# Editing an antibody against acyl-coenzyme A thioesterase 13

The target was acyl-coenzyme A thioesterase 13 from Carex littledalei.

Target sequence: MREELNREQSLSEWAKEGRRWLEASSALGSKIATGGEEVLRALWKGEGGMFNALGLPDLLVSLVENGCARCTLRIPLHLTDENGNWHTGSIAAAIDDVCAAAIVSADGILKISVDFNLSYFSHAKFNEVVEMESRVVEKKGMLTAVVAEVRRKSTGELVAIGRQWMSASKGKKVANSRL

Starting antibody Fv, numbered sequentially along each chain: VH: EVQLVESGGGLIQPGGSLRLSCVVSGFDINTFYMSWIRQAPGKGLEWVSVIRTISPNSYADSVKGRFTISRDSSQNTLYLQMNSLRAEDTAVYYCARGGGAFDAWGQGTLVTVSS VL: DIQMTQSPSPLSASVGDRVTITCQASQDISDDLNWYQQKPGKAPKLLIHDADKLEAGVPSRFSGSGSGTDFTFTISSLQPEDIATYYCQQHVGDVRTFGGGTKVEIK

Here is the predicted structure of the unmutated complex.
Amino acid sequence: MREELNREQSLSEWAKEGRRWLEASSALGSKIATGGEEVLRALWKGEGGMFNALGLPDLLVSLVENGCARCTLRIPLHLTDENGNWHTGSIAAAIDDVCAAAIVSADGILKISVDFNLSYFSHAKFNEVVEMESRVVEKKGMLTAVVAEVRRKSTGELVAIGRQWMSASKGKKVANSRL
Amino acid sequence: EVQLVESGGGLIQPGGSLRLSCVVSGFDINTFYMSWIRQAPGKGLEWVSVIRTISPNSYADSVKGRFTISRDSSQNTLYLQMNSLRAEDTAVYYCARGGGAFDAWGQGTLVTVSS
Amino acid sequence: DIQMTQSPSPLSASVGDRVTITCQASQDISDDLNWYQQKPGKAPKLLIHDADKLEAGVPSRFSGSGSGTDFTFTISSLQPEDIATYYCQQHVGDVRTFGGGTKVEIK
């Protein structure tokens, strides 16, 4: 009973940490969406790099716990290509963020991508809403496998699938290195 | 052409079990969320369940613990296992494509739970 | 659970009339609201998703509007084939709930 209660408290704190990871990404995306080119230039010159510039504005997080994460995104204009389609690089960044939240919710630590596979099935456009889900599926030593799917929120039509192997950063705590 | 065809409905006594099937054609069942919705005779629509691939499936409170949604990807078929049936489960059960909005529906299959 | 209240129910109108149905959510659901048409003995048909987005092949006389808690469904000029029951449905969070339905009849 005492051990079971302590495990439940750790999982609860890890779920909060995973949610904070996604919320930090969403806050950055909102700054980019409102600050435009000046914010992007500052991030490009700074420690965050271009990957952080693809942050996801206005995420609505519905689940982060036990190695699973689920959230929704209304696709903003600045993440789309010239045809109004959600840019494939931005989709990759979104999957990486949601996978990181799942890992943090399972392990309490942030991990780094060492293998990343993507498949694209359909386009999502400016102002459409997508649902993104991820789950830890395997652990081998320092490596953790995570799968993710991006689907239209309305029908669940598949937009993209991602799979990652991620490695532990020794001793590193969650989200301190985000931006 | 998108088609959804339900089967497995019938008359069952309270406490009994039934498994509904929905054979899907015109799309791969794994490329959309899939749901069950029911309608009691002369009543409105009630969402029952949605099946997901990554995160857990969702159920209406009225059926939690008694009903299980599942699928067989190789047969392009959705299932609803209904256990511990009650009179209030009497309804036409629809198979539907979607999880938030239901953009394709089957014809429905009638389940009658009566002693 | 989020309760959805539709009004009026029932509704009688003449061919050519503008018909308006309202749907009220018990809490903020943003624009996560859909409208369905169901004719007797038939499965429901999705007409509008996410408050105001018309499904392909749905006649332009159908429209939706609203956000938050108050939503409106409109038929600009009622046709005989529009006699049906109309349902709203929300999809915020994990649980979906339908309104009680509005049966539209000819006077």

All structures and binding changes here were computed predictions, not measurements.

## Round 1: heavy-chain G99T

Were the binder to take on heavy-chain G99T, the predicted result would be a loss of binding. In CDR-H3, G99 had made a backbone hydrogen bond with target S154. Threonine lost it and only grazed target K153 and S154, perhaps because this close approach suited a flexible glycine.

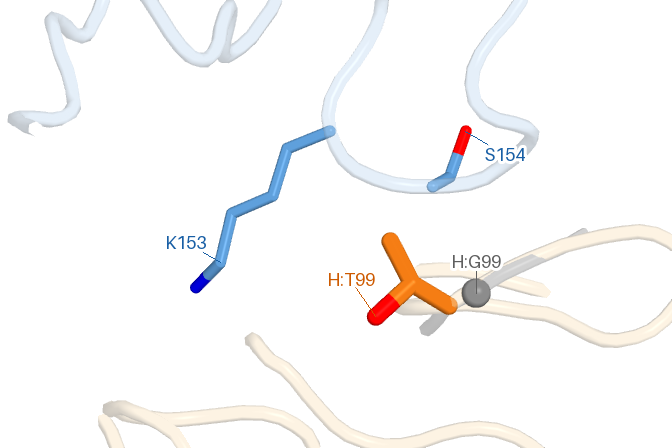
Heavy-chain G99T is shown by target K153 and S154, with the old side chain gray, the new one orange and target residues blue. Here and below, any dashes link polar atoms that lie close in one sampled model; only those that persist from model to model count as bonds in the text.

## Round 2: heavy-chain S55A+A101Y

For heavy-chain S55A+A101Y, the predicted binding call was far weaker. No reliable pose emerged. S55 had hydrogen-bonded to target R70 and E133, while A101 had nestled against target S154. Either the missing hydroxyl or the bulky new ring could have been responsible.

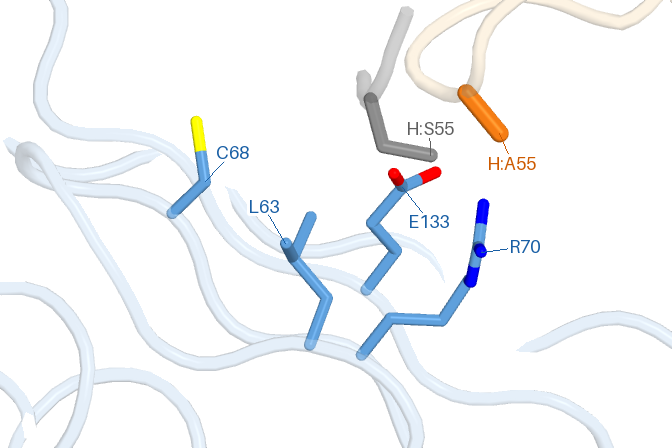
Heavy-chain S55A is shown with target L63, C68, R70 and E133.

## Round 3: heavy-chain G99N + light-chain H91D

What heavy-chain G99N + light-chain H91D did to predicted binding was weaken it. N99 kept the backbone bond to target S154. In CDR-L3, D91 gained a salt bridge to target K153 but gave up histidine's packing there. Heavy-chain A101 also lost hold of target S154, so the new charge pair apparently could not offset the losses.

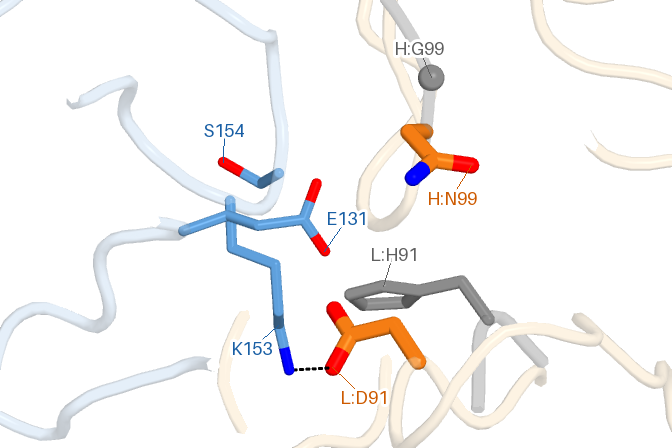
Light-chain H91D and heavy-chain G99N are shown with target E131, K153 and S154.

## Round 4: light-chain H91R

For the binder carrying light-chain H91R, predicted association was strongly disfavored relative to the incumbent. Histidine had packed against and hydrogen-bonded to target K153. Arginine gave no dependable pose, and its long, positive side chain may have been an awkward neighbor for the lysine.

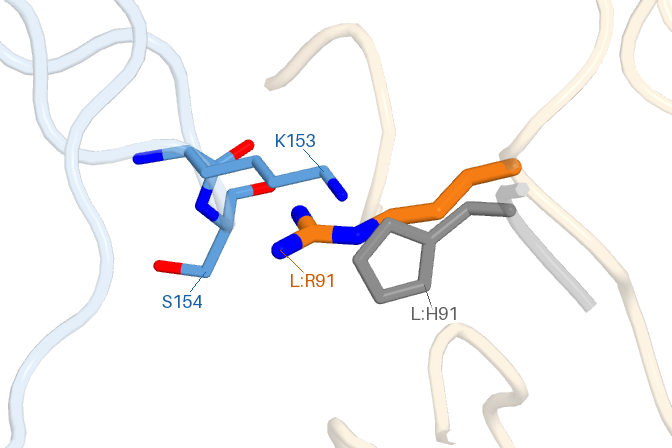
Light-chain H91R is shown with target K153 and S154.

## Round 5: heavy-chain S55T + light-chain D32E

With heavy-chain S55T + light-chain D32E, predicted affinity rose. In CDR-H2, threonine kept serine's hydrogen bonds to target R70 and E133 and, with its extra methyl, packed against target L63 and E133. In CDR-L1, E32 preserved the salt bridge to target K153. Their shares of the gain were unresolved, and both entered the incumbent.

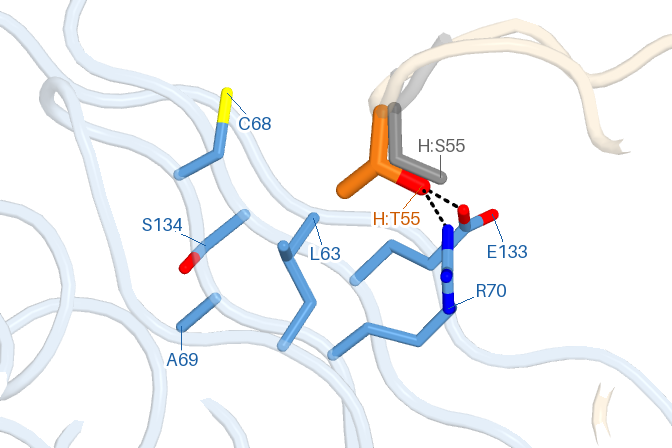
Heavy-chain S55T is shown with target L63, R70, E133 and their neighbors.

## Round 6: heavy-chain P56M

The modeled complex suggested that heavy-chain P56M left binding about level with the incumbent. Methionine kept proline's backbone bond to target R70 and reached target L63. That extra hydrophobic contact brought no clear benefit, so proline stayed.

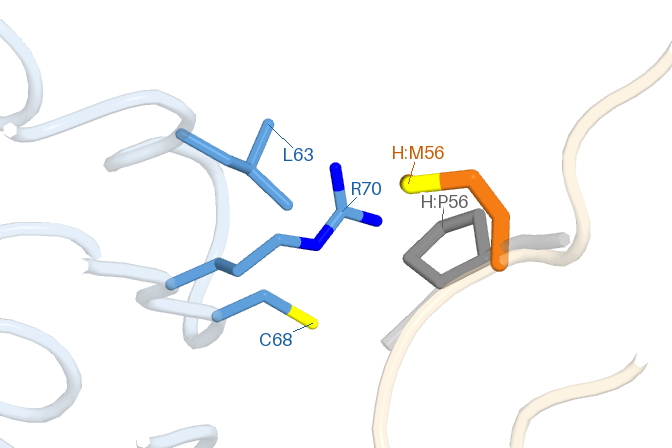
Heavy-chain P56M is shown with target L63, C68 and R70.

## Round 7: heavy-chain Y33D+G98P

Were the binder to adopt heavy-chain Y33D+G98P, the predicted result would be a large loss of binding. In CDR-H1, Y33 had hydrogen-bonded to target E131 and E133 and packed on target R151, T155 and G156. Aspartate formed a salt bridge with R151 but sat near the target's negative E149, and the pose shifted. P98 made no steady contact and may have distorted CDR-H3.

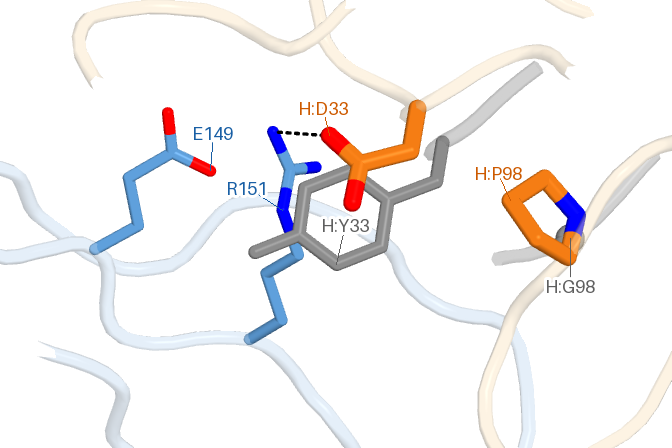
Heavy-chain Y33D+G98P is shown with target E149 and R151, the old binder laid onto the new pose.

## Round 8: heavy-chain T31E+T55A+G98A

For heavy-chain T31E+T55A+G98A, the predicted binding call was weaker. Position 31 exchanged its backbone bond to target L158 for one to target R151. A55 lost the hydroxyl that had bonded to target R70 and E133, while A98 hardly met the target. The hydroxyl was a plausible cost, though it was not tested alone.

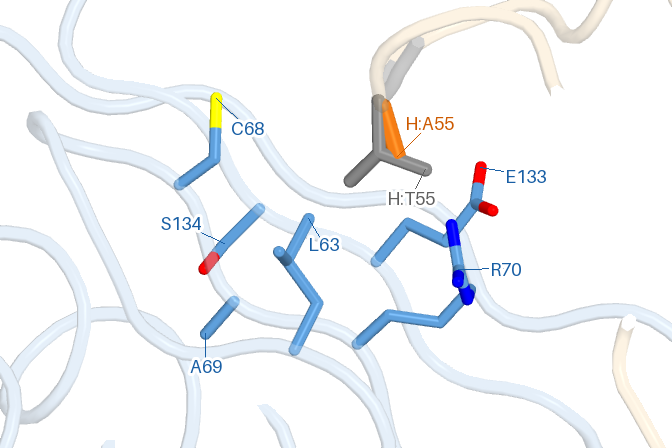
Heavy-chain T55A is shown with target L63, R70, E133 and their neighbors.

## Round 9: light-chain H91Y

What light-chain H91Y did to predicted binding was strengthen it. In the incumbent, histidine had a backbone bond to target K153 and packed on target S154. Tyrosine kept both and added packing on K153, probably because a broad, neutral ring suits lysine's long hydrocarbon stem. The replacement was carried forward.

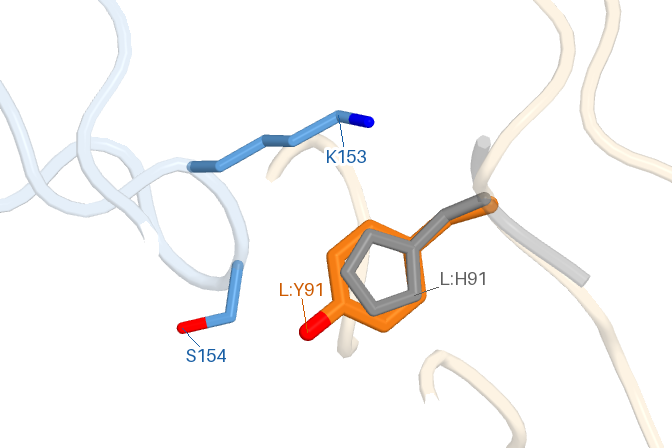
Light-chain H91Y is shown with target K153 and S154.

## Round 10: heavy-chain T31L+Y33E

For the binder carrying heavy-chain T31L+Y33E, predicted association was heavily disfavored. L31 retained the backbone bond to target L158. E33 lost tyrosine's bonds to target E131 and T155 and put a negative charge beside target E131 and E133, making it the likelier cause.

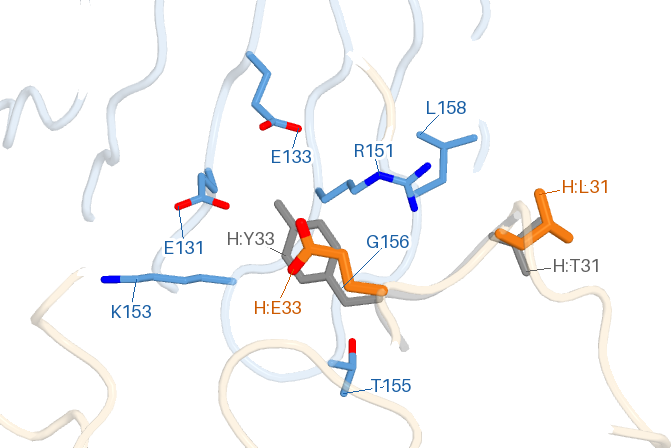
Heavy-chain T31L+Y33E is shown with target E131, E133, R151, T155 and L158.

## Round 11: heavy-chain F32Y+Y33K+T55E

With heavy-chain F32Y+Y33K+T55E, predicted affinity fell sharply. Y32 packed on target T155 and E157 as phenylalanine had. K33 formed salt bridges with target E131 and E133 but lost tyrosine's packing on T155. E55 gave up threonine's bonds to target R70 and E133. Complementary charge at position 33 did not rescue this combination.

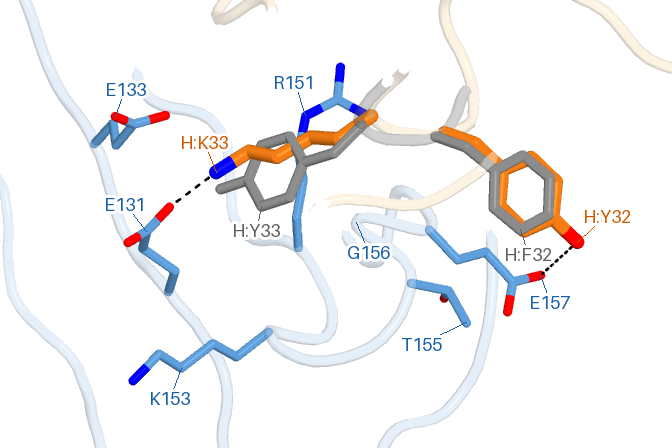
Heavy-chain F32Y+Y33K is shown with target E131, E133, R151, T155 and E157.

## Round 12: heavy-chain R52Y+T53S+I54L

The modeled complex suggested that heavy-chain R52Y+T53S+I54L tightened binding. Y52 gave up salt bridges to target E131 and E133 but packed on target R70 and E133, without arginine's like charge beside R70. S53 kept the hydrogen bond to target E149. L54 extended isoleucine's packing to target V147 and A148, and both S53 and L54 added backbone bonds to E133.

A closer fit to the target's strands may have outweighed the lost salt bridges. All three replacements joined the incumbent, with no way to divide the credit.

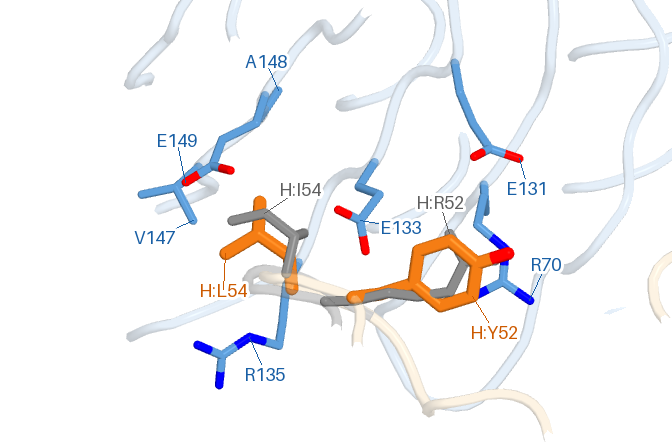
Heavy-chain R52Y+I54L is shown with target R70, E133, R135, V147, A148 and E149.

## Round 13: heavy-chain P56M + light-chain Y91L

Were the binder to take on heavy-chain P56M + light-chain Y91L, the predicted result would be much weaker binding. M56 kept proline's contacts and added target E65, while L91 lost the packing on target K153. P56M had been neutral on an earlier incumbent, which pointed toward the missing ring, though the contacts hardly explained so large a drop.

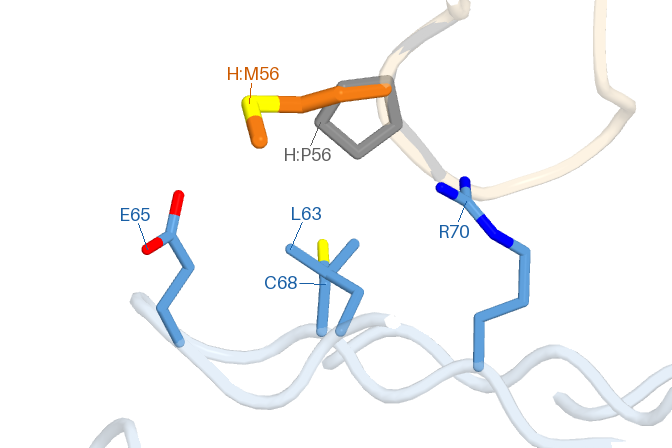
Heavy-chain P56M is shown with target L63, E65, C68 and R70.

## Round 14: heavy-chain S53H + light-chain S30R

For heavy-chain S53H + light-chain S30R, the predicted binding call was about unchanged. H53 traded a hydrogen bond to target E149 for packing on target R151. R30 lost serine's bond to target R74 and brought a like charge near it, but packed on target L60. Gains and losses may have canceled, and neither replacement was kept.

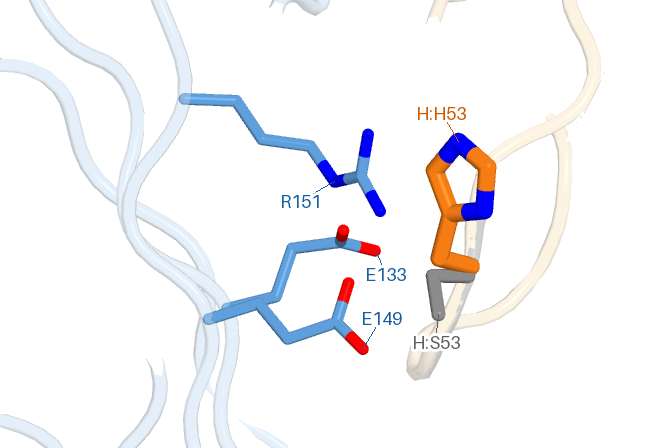
Heavy-chain S53H is shown with target E133, E149 and R151.

## Round 15: heavy-chain G100D

What heavy-chain G100D did to predicted binding was weaken it. Aspartate kept glycine's backbone bond to target S154 and gained a salt bridge to target K153. However, light-chain E32 lost its own bridge to K153, and light-chain S30 and D31 let go of target R74. The new acid seemed to compete for a lysine that already had a partner.

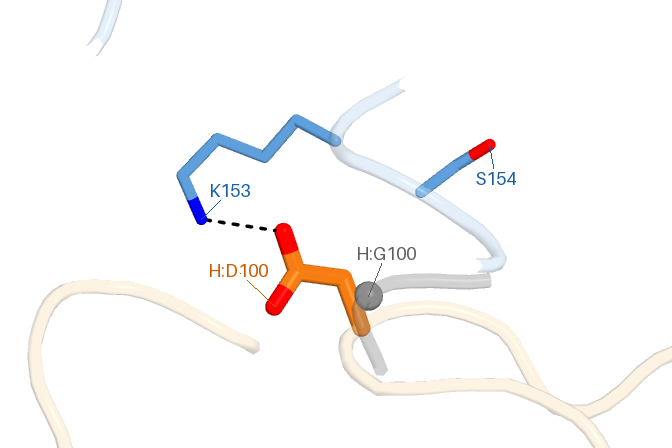
Heavy-chain G100D is shown with target K153 and S154.

## Round 16: heavy-chain G98I + light-chain Y91R+D94N

For the binder carrying heavy-chain G98I + light-chain Y91R+D94N, predicted association was disfavored relative to the incumbent. I98, like glycine, only brushed the target. R91 still contacted target K153 but lost tyrosine's packing on target S154, and N94 reduced a salt bridge with target R70 to a hydrogen bond. Any of the three could have contributed.

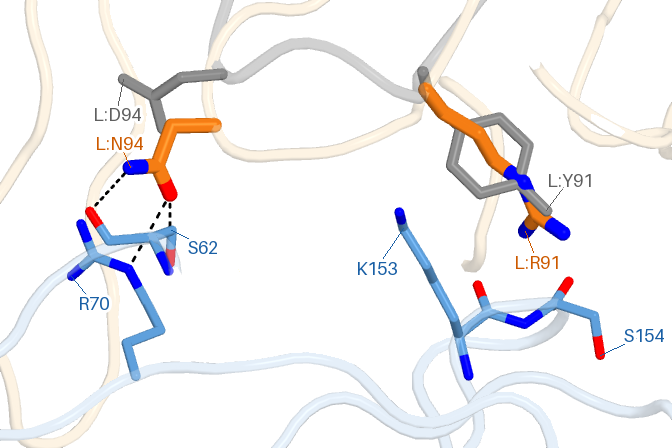
Light-chain Y91R+D94N is shown with target S62, R70, K153 and S154.

## The resulting design

The round 12 incumbent was the best overall, with a confidently modeled interface and predicted binding far better than the start. It carried heavy-chain R52Y+T53S+I54L+S55T and light-chain D32E+H91Y.

Final sequence: VH: EVQLVESGGGLIQPGGSLRLSCVVSGFDINTFYMSWIRQAPGKGLEWVSVIYSLTPNSYADSVKGRFTISRDSSQNTLYLQMNSLRAEDTAVYYCARGGGAFDAWGQGTLVTVSS VL: DIQMTQSPSPLSASVGDRVTITCQASQDISDELNWYQQKPGKAPKLLIHDADKLEAGVPSRFSGSGSGTDFTFTISSLQPEDIATYYCQQYVGDVRTFGGGTKVEIK

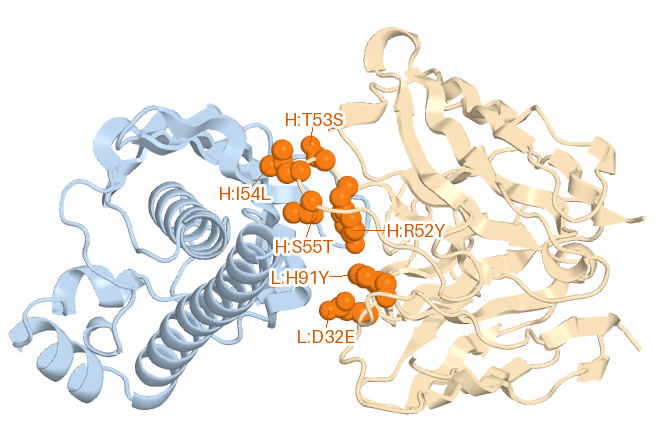
The whole final complex is shown with the target pale blue, the binder pale orange and side chains differing from the start as orange spheres.

## What this target wants from a binder

Along the target's strands, the predictions favored close packing with small hydroxyl groups: heavy-chain Y52 against target R70 and E133, L54 across target E133 to R135 and V147 to E149, and T55 bonding to R70 and E133. These arrived in combinations, so their individual worth remained uncertain. Heavy-chain positions 53 and 56 appeared more tolerant.

At the target's K153 to L158 loop, the predictions favored tyrosines at heavy-chain 33 and light-chain 91, the latter being the only gain from a single replacement. Heavy-chain G99, G100 and A101 were best left small, bonding through their backbones to target S154. Light-chain acids D31, E32 and D94 paired with target R74, K153 and R70, respectively.

The predictions argued against enlarging those CDR-H3 residues, removing the hydroxyl at heavy-chain 55, or trading either loop-facing tyrosine for a charged side chain, though much of that evidence came from combined replacements. A new salt bridge did not pay off when it came at the expense of existing packing or charge pairs.